The target was an immunity protein 63 domain-containing protein from Pseudomonas, possibly a single domain of it, with this sequence: MEINSGEFDYVCSERGFEIYRRRTASLDELLYWIISSVAFKLASDYELANRIFGVDSRRLIFSKYISILGQVNEEWEKKASDEVKLILINAPYSDA

The starting binder was a nanobody of 125 residues: EVQLVESGGGLVEAGGSLRLSCVASGLTSSLQIMAWFRQVPGQEREFVSHITRVGGDTYYADSVKGRFTISRDNAKNAMYLQMNELKPDDTAVYYCAANPNEFFDTLNPKFYAFWGQGTQVTVSS

Predicted structure:
Amino acid sequence: MEINSGEFDYVCSERGFEIYRRRTASLDELLYWIISSVAFKLASDYELANRIFGVDSRRLIFSKYISILGQVNEEWEKKASDEVKLILINAPYSDA
Amino acid sequence: EVQLVESGGGLVEAGGSLRLSCVASGLTSSLQIMAWFRQVPGQEREFVSHITRVGGDTYYADSVKGRFTISRDNAKNAMYLQMNELKPDDTAVYYCAANPNEFFDTLNPKFYAFWGQGTQVTVSS
């Protein structure tokens, strides 16, 4: 987390290279970004450990991701659900 | 609603250059990542490059690194792909894609919410 001129920067880096960055003056929005990025990592790890052959991995990933955020904040659960819905419009779940 | 429109495709001889454009309209302030994918008929979409909105962080597929340059103009809601030293293997339909968050699996097309209709790039030998 970086703080400049009354704004917050959320920065993700790997091996010294910046992967992405976000900027906001809202603490709630900053916390949402931090927690949601962690939730996505946790959901991805959960799916890998519980992978079901022939099932679109996004089913477990998205379900777990939304569930984790819902345990923290009901509004964040809604935001995550809406983001996922947009992806599924153009890329519906597809099981083998 | 977000709409993405690609342009700049065409026929070019090997070793040549093309510049693709993608213009976004609608609720574009939420597009935290934009990307180029390409597809050859009968194959899955292949990641080419992406660029973030804040920070302008870029990433490239190994097959295009050093030859392609992605850029973004947030004021114009536009993304560009400068393609140099084109090879016949670069022949494909190129798609502009975007998503409201950039921490999903950004190399995987199934994690992008918004897509353009594609523009054909054909590289002749």
């Amino acid at each position: 987390m970086e703080i400049n001129s009354g704004e917050f920067d959320y920065v993700c880096s790997e091996r010294g290279f910046e992967i992405y960055r976000r900027r906001t003056a809202s603490l709630d929005e900053l916390l949402y970004w931090i927690i949601s990025s962690v939730a996505f990592k946790l959901a991805s790890d959960y799916e890998l450990a519980n992978r079901i052959f022939g099932v679109d991995s996004r089913r477990l990933i998205f379900s777990k991701y939304i569930s984790i955020l819902g345990q923290v904040n009901e509004e964040w659960e809604k935001k995550a659900s809406d983001e996922v819905k947009l992806i599924l419009i153009n890329a519906p779940y597809s099981d083998a | 609603e977000v709409q993405l429109v690609e342009s700049g495709g065409g026929l070019v001889e090997a070793g040549g250059s093309l510049r693709l454009s993608c213009v976004a309209s609608g609720l574009t302030s939420s597009l935290q990542i934009m990307a180029w994918f390409r597809q050859v008929p009968g194959q899955e979409r292949e990641f080419v490059s992406h660029i973030t909105r804040v920070g302008g962080d870029t990433y490239y597929a190994d097959s295009v690194k050093g030859r392609f340059t992605i850029s973004r103009d947030n004021a114009k809601n536009a993304m560009y792909l400068q393609m140099n030293e084109l090879k016949p293997d670069d022949t494909a339909v190129y798609y502009c894609a975007a998503n409201p968050n950039e921490f999903f699996d950004t190399l995987n097309p199934k994690f992008y919410a918004f897509w353009g209709q594609g523009t054909q790039v054909t590289v002749s030998s």

The site was largely helical. It presented the aromatic side chains of target W33, F40, F62 and Y65 and the aliphatic L86 and I87, among the polar S36, S37 and N90 and the charged R58 and E83. Numbering runs sequentially along each chain and follows no antibody scheme. In the starting complex, the nanobody's third complementarity-determining loop, CDR3, covered most of this surface, while all three loops reached the neighboring target segment from E18 to R22. All structures and changes in binding were computed predictions, and none was measured at the bench. Each round introduced mutations into the parent, the best nanobody up to that point.

The first round, F104L/F111Y, gave a variant expected to bind about as well as the parent, which was retained. At these two CDR3 positions, leucine still rested against target F40 and Y65 but no longer reached I87, and tyrosine kept the phenylalanine's contacts with target F40, R58 and F62. Binder N101 gained hydrogen bonds to target S36 and Y65, perhaps offsetting contacts lost from CDR2.

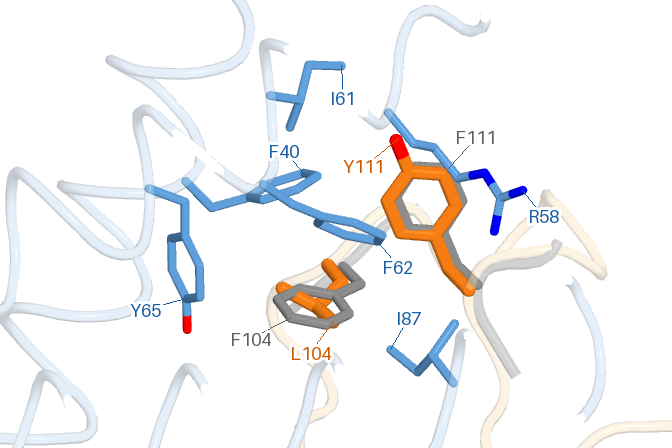
F104L/F111Y beside target F40, R58, F62, Y65 and I87, with old side chains in gray, new ones in orange and target residues in blue. Throughout, dashed lines are the polar contacts of just the one model drawn; the description keeps to bonds found in a majority of the models.

E102A/D105V, also in CDR3, was expected to make a far weaker binder. Alanine gave up the glutamate's packing against target Y20 and R22 and its salt bridge to R22, while valine lost the aspartate's glancing contact with target F40. Binder F103 also withdrew from several aromatic partners. The cost could not be assigned to either mutation, or to the salt bridge in particular.

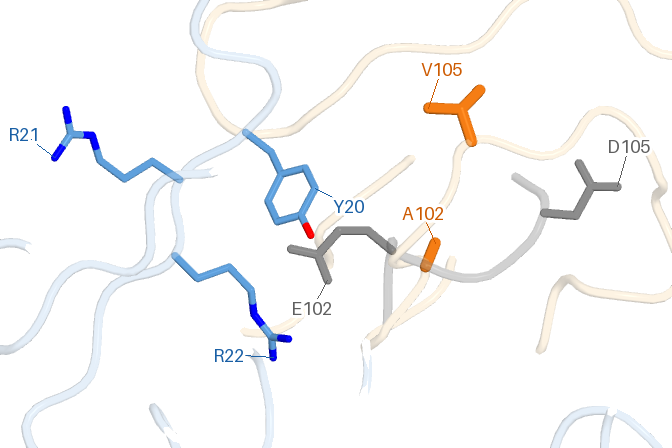
E102A/D105V with target Y20, R21 and R22.

With P100R/F103D, predicted binding fell sharply. Binder P100 had touched target E83 and hydrogen-bonded through its backbone to R22, and F103 had lain among target Y20, S36, S37, F40 and Y65. The variant could not be placed reliably. A carboxylate would plausibly be costly to bury in those aromatic surroundings, although the arginine may also have contributed.

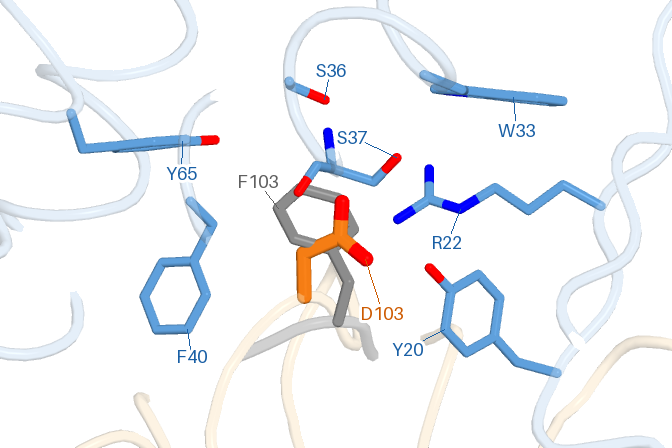
F103D, overlaid on the parent's pose, among target Y20, W33, S36, S37, F40 and Y65.

A much weaker binder was also expected from N101S/F103M. Serine lost the asparagine's hydrogen bond to target E83 and only grazed the surface. Methionine kept target Y20 and S37 but exchanged S36, F40 and Y65 for Y10 and W33. A shortened polar side chain and a flexible substitute for a ring could each have loosened the loop.

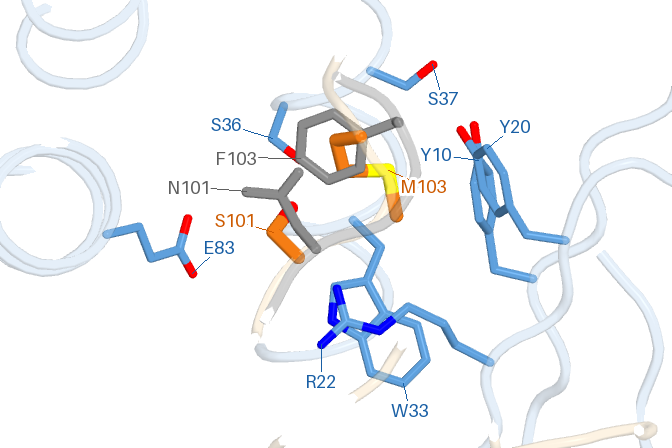
N101S/F103M with target Y10, Y20, W33, S37 and E83.

Round five introduced F111S/Y112D, and the nanobody was expected to bind far more weakly. Binder F111 had nestled against target F40, R58 and F62, whereas Y112 had only brushed I87. No dependable pose emerged. Replacing both rings with small polar groups probably removed interfacial packing and may have disturbed the shape of CDR3.

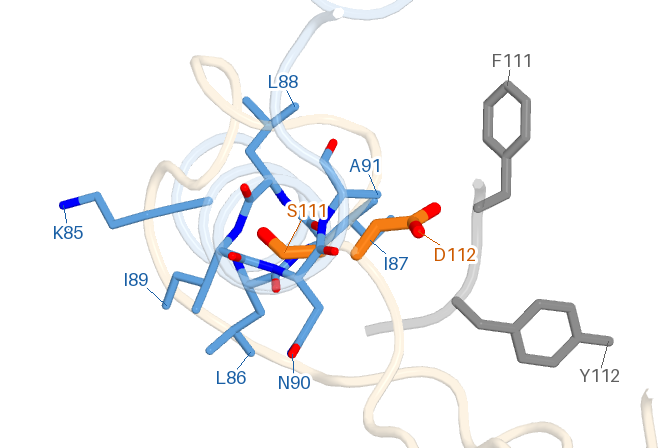
F111S/Y112D, overlaid on the parent's pose, near target L86, I87, N90 and A91.

The pair A113Y/F114L, at the end of CDR3, yielded a far weaker predicted binder. Tyrosine reproduced the alanine's contacts with target L86 and I87 and its backbone hydrogen bond to N90, so the added bulk found no new partner. Leucine lost the phenylalanine's contact with target L86. Binder K110 also came near the like charge of target R58, a possible further penalty.

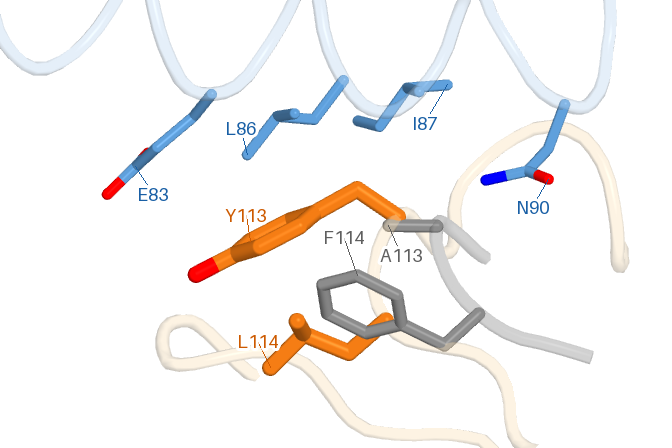
A113Y/F114L beside target E83, L86, I87 and N90.

For E102L/F103I, the expectation was again much weaker binding. Leucine preserved packing against target Y20 and R22, without the salt bridge. Isoleucine retained only target S36 from the phenylalanine's broad set of neighbors. Hydrophobic character alone seemed insufficient here, perhaps because a short, branched side chain cannot reach as far as a ring.

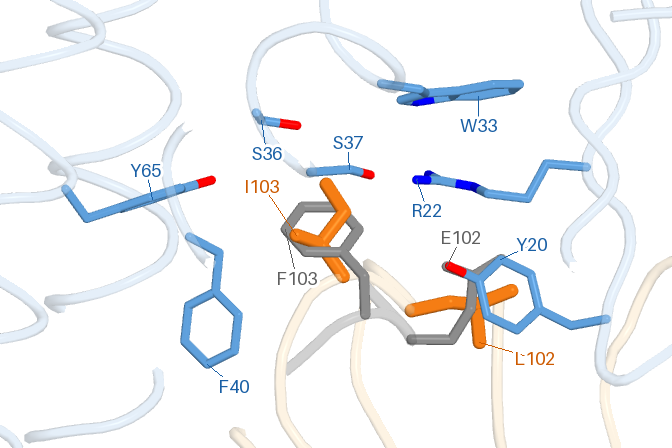
E102L/F103I with target Y20, R22, S36, F40 and Y65.

V54G/F111L was expected to weaken binding greatly. In CDR2, glycine removed the valine's contacts with target R21 and R22. In CDR3, leucine still met target R58 and F62 but fell short of F40, suggesting that it filled the space less well than an aromatic ring.

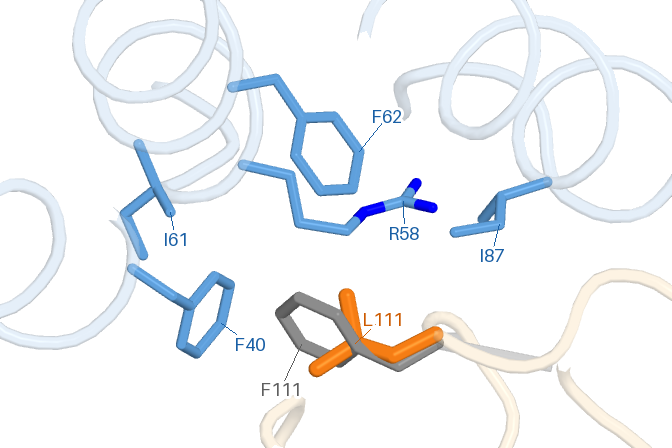
F111L among target F40, R58, I61, F62 and I87.

In round nine, F111L/Y112M likewise gave a far weaker binder by prediction. The parent's rings had engaged target F40, R58 and F62 and, marginally, I87, but the new pose was too uncertain for contacts to be read. The recurrence of F111L cast suspicion on that mutation without isolating it.

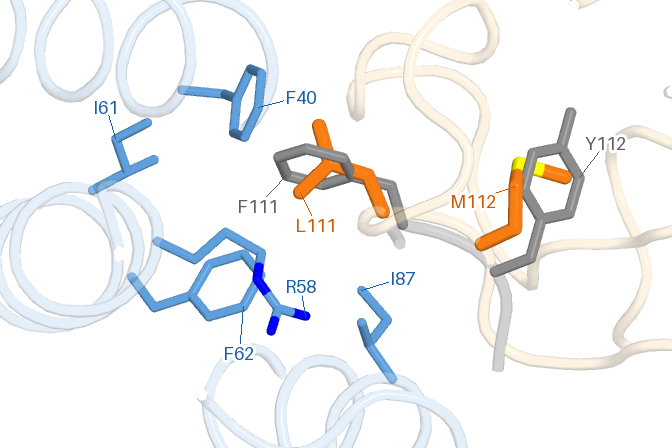
F111L/Y112M with target F40, R58, F62 and I87.

The V54E/F111D variant was expected to be much weaker than its parent. It had no trustworthy pose, so any pairing of the glutamate with the valine's former partners, target R21 and R22, remained unknown. Aspartate might in principle have complemented target R58, but it offered little to F40 and F62, which probably called for a broad nonpolar surface.

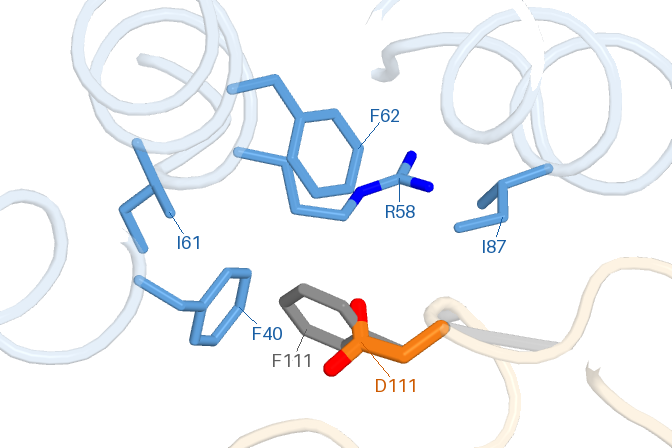
F111D beside target F40, R58, I61 and F62.

V54Y/N99V brought a large drop in predicted binding strength. Despite its size, tyrosine held neither target R21 nor R22, and binder T52 and D57 lost contact with target Y20 and E18, respectively. In CDR3, N99 had only skimmed target I87, and valine made no lasting contact. An effect on loop conformation was possible, but these contacts did not settle the cause.

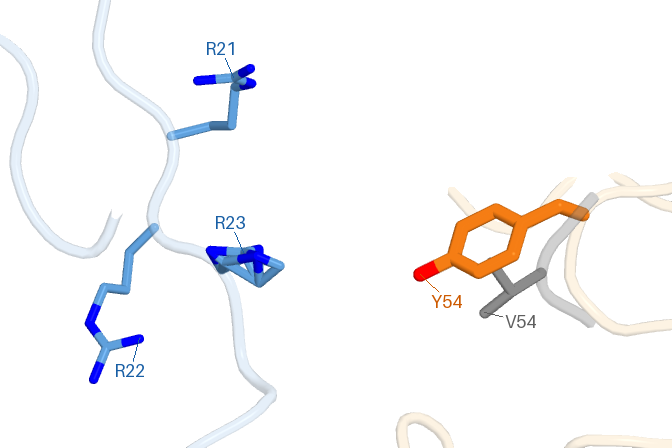
V54Y near target R21, R22 and R23.

Round twelve, D57S/F111M, was also expected to produce a far weaker binder. Serine removed a negative charge from beside target E18, but also most of the packing against E18 and I19. Methionine, like leucine before it, kept target R58 and F62 and lost F40. Any relief of repulsion was apparently outweighed.

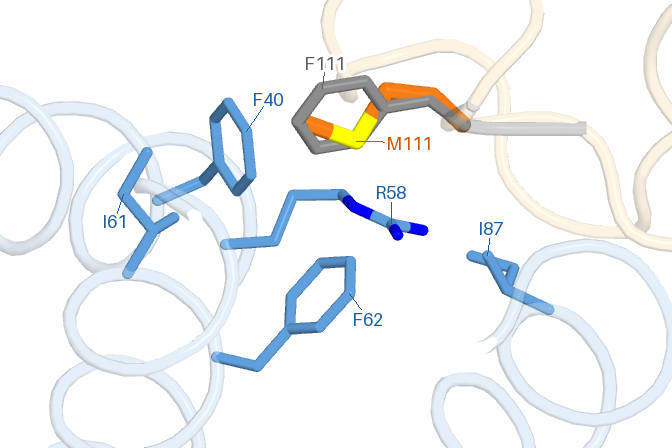
F111M with target F40, R58, I61 and F62.

P100L/F111Y was expected to be a stronger binder, and it became the new parent. Leucine maintained the proline's contact with target E83 and the backbone hydrogen bond to R22. Tyrosine preserved the ring's contacts with target F40, R58 and F62. Binder N101 lost its hydrogen bond to target E83, so the contacts did not explain the gain. Releasing the proline's backbone constraint may have helped, though neither mutation was tested alone.

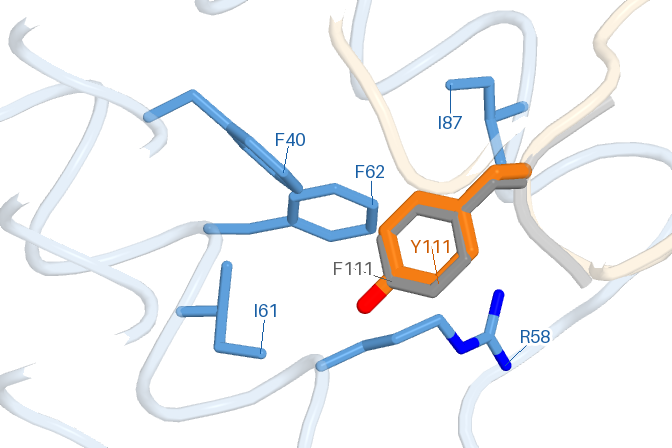
F111Y among target F40, R58, I61, F62 and I87.

On this background, V54A/L107Y left expected binding essentially unchanged and was not carried forward. Alanine surrendered the valine's contacts with target R21, R22 and R23, while CDR3 position 107 had no stable target contact before or after. Binder N101 regained its bond to target E83, and F103 reached target W33. The valine's packing thus appeared dispensable or readily compensated.

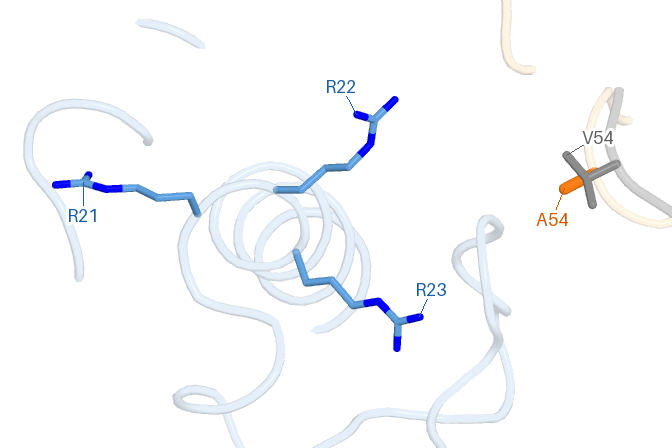
V54A beside target R21, R22 and R23.

A weaker binder was predicted for V54I/F104H. Isoleucine left the target's arginines for W33. Binder F104 had contacted target F40, F62, Y65 and I87 in this parent, and histidine kept only F40. The neighboring F103 shifted as well. The more polar imidazole may have suited this hydrophobic patch poorly, although its effect was not separated from that of V54I.

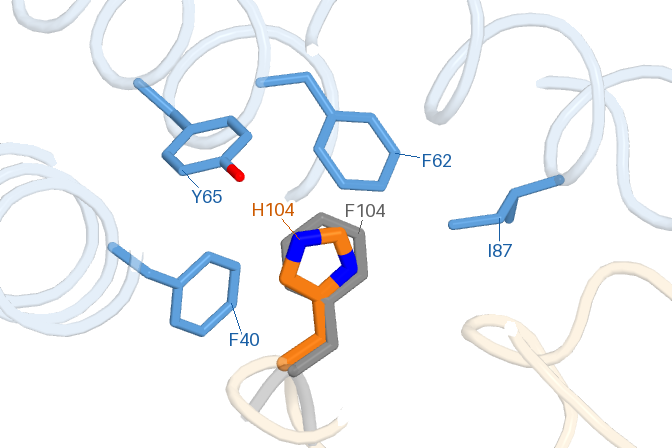
F104H with target F40, F62, Y65 and I87.

Round sixteen combined E102Q/F104L, giving a nanobody expected to bind more strongly, which replaced the parent. Glutamine lost both the salt bridge to target R22 and the packing against Y20 and R22. Leucine held target F40 and Y65 while releasing F62 and I87, and binder F103 left target S36, F40 and Y65. In exchange, binder N99 settled against target I87, and N101 met target W33 and hydrogen-bonded to S36. The benefit may have come from reseating CDR3 on the helices, and the salt bridge was evidently not required in this setting.

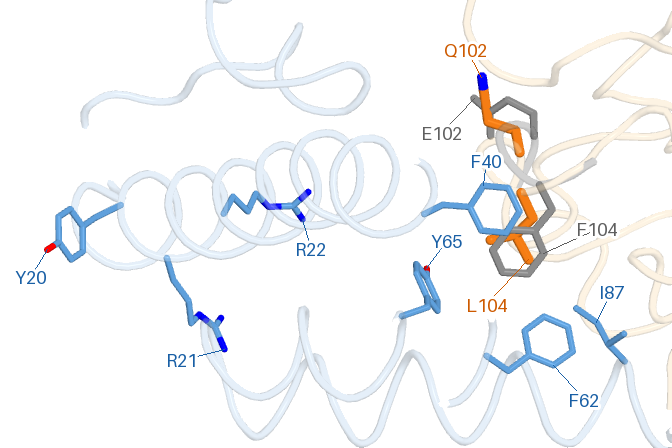
E102Q/F104L with target Y20, R22, F40, F62, Y65 and I87.

L100Y/F114D was expected to be a far weaker binder than this new parent. Binder L100 had leaned on target E83, and F114 had made only slight contact with target L86. The variant's placement was uncertain. Crowding by tyrosine, or a new charge beside a nonpolar patch, could have been responsible.

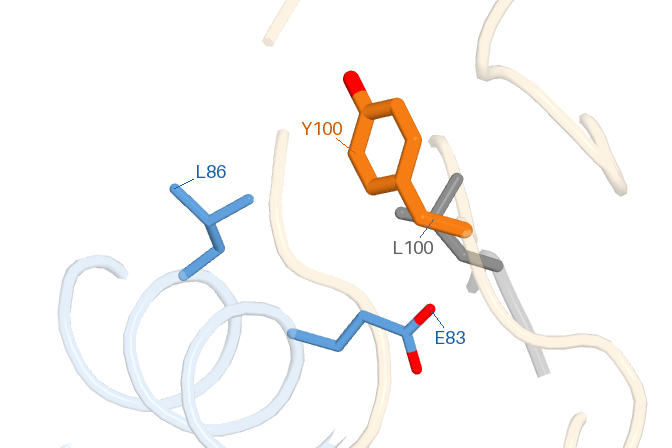
L100Y near target E83 and L86.

Predicted binding also declined steeply with L100H/A113F, and no reliable complex was obtained. The parent's leucine had contacted target E83, and its small alanine had fitted against target L86 and I87. Together with A113Y, the result suggested limited room at binder position 113, though both rings had arrived with a second mutation.

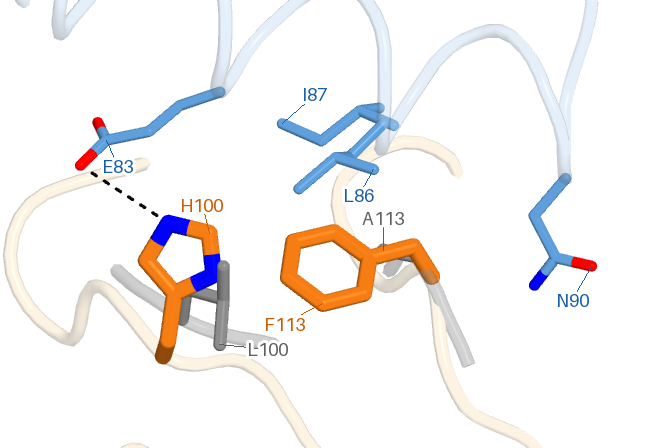
L100H/A113F beside target E83, L86, I87 and N90.

V54D/D57S was expected to be neither appreciably stronger nor weaker, and the parent stood. Neither CDR2 position made a persistent target contact before or after mutation, consistent with an interface that no longer relied on them.

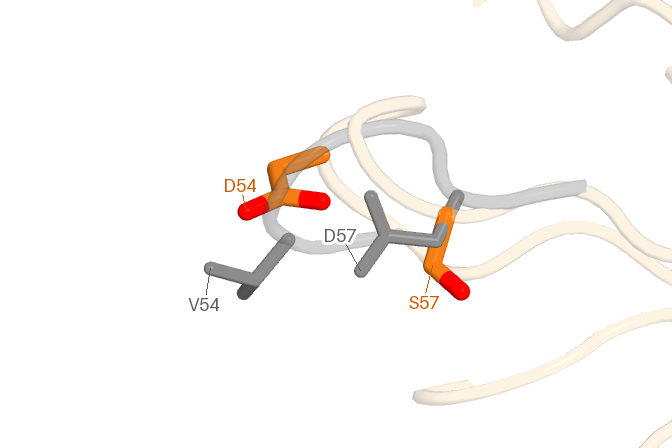
V54D/D57S, with no target residue close enough to be drawn.

The best design overall was therefore the product of round sixteen, carrying P100L/E102Q/F104L/F111Y. Its interface was modelled with confidence, and it was expected to be a far stronger binder than the starting nanobody. Its sequence was: EVQLVESGGGLVEAGGSLRLSCVASGLTSSLQIMAWFRQVPGQEREFVSHITRVGGDTYYADSVKGRFTISRDNAKNAMYLQMNELKPDDTAVYYCAANLNQFLDTLNPKYYAFWGQGTQVTVSS

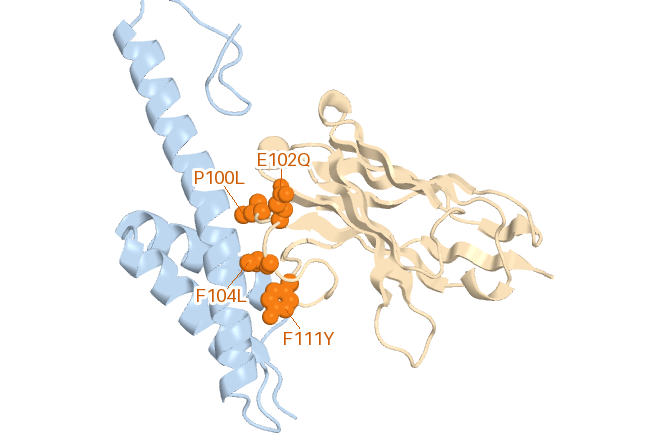
The final complex, with the target in pale blue, the binder in pale orange and the side chains of P100L/E102Q/F104L/F111Y as orange spheres.

The predictions favored a binder that engaged the target's helices chiefly through CDR3. They preferred an aromatic ring, phenylalanine or tyrosine, at binder position 111 against target F40, R58 and F62, and phenylalanine at 103, which finished against target W33 and S37. Position 104 suited a hydrophobic side chain beside target F40 and Y65, with leucine sufficient. Asparagine at 101 supplied hydrogen bonds to target S36, Y65 and E83, next to a leucine at 100 that also lay against E83. Around this core, the backbone of binder K110 bonded to target R58, the small A113 fitted against target L86 and I87, and framework W115 met target N90.

The predictions disfavored variants with nonaromatic residues at binder positions 103 or 111, histidine at 104, a bulky ring at 113, or loss of the rings at 112 and 114. Variants with arginine, tyrosine or histidine at 100 also fared poorly. Because mutations always came in pairs, each of these preferences remained an inference. The CDR2 contacts and the salt bridge to target R22, conspicuous at the start, were both absent from the design the predictions favored most.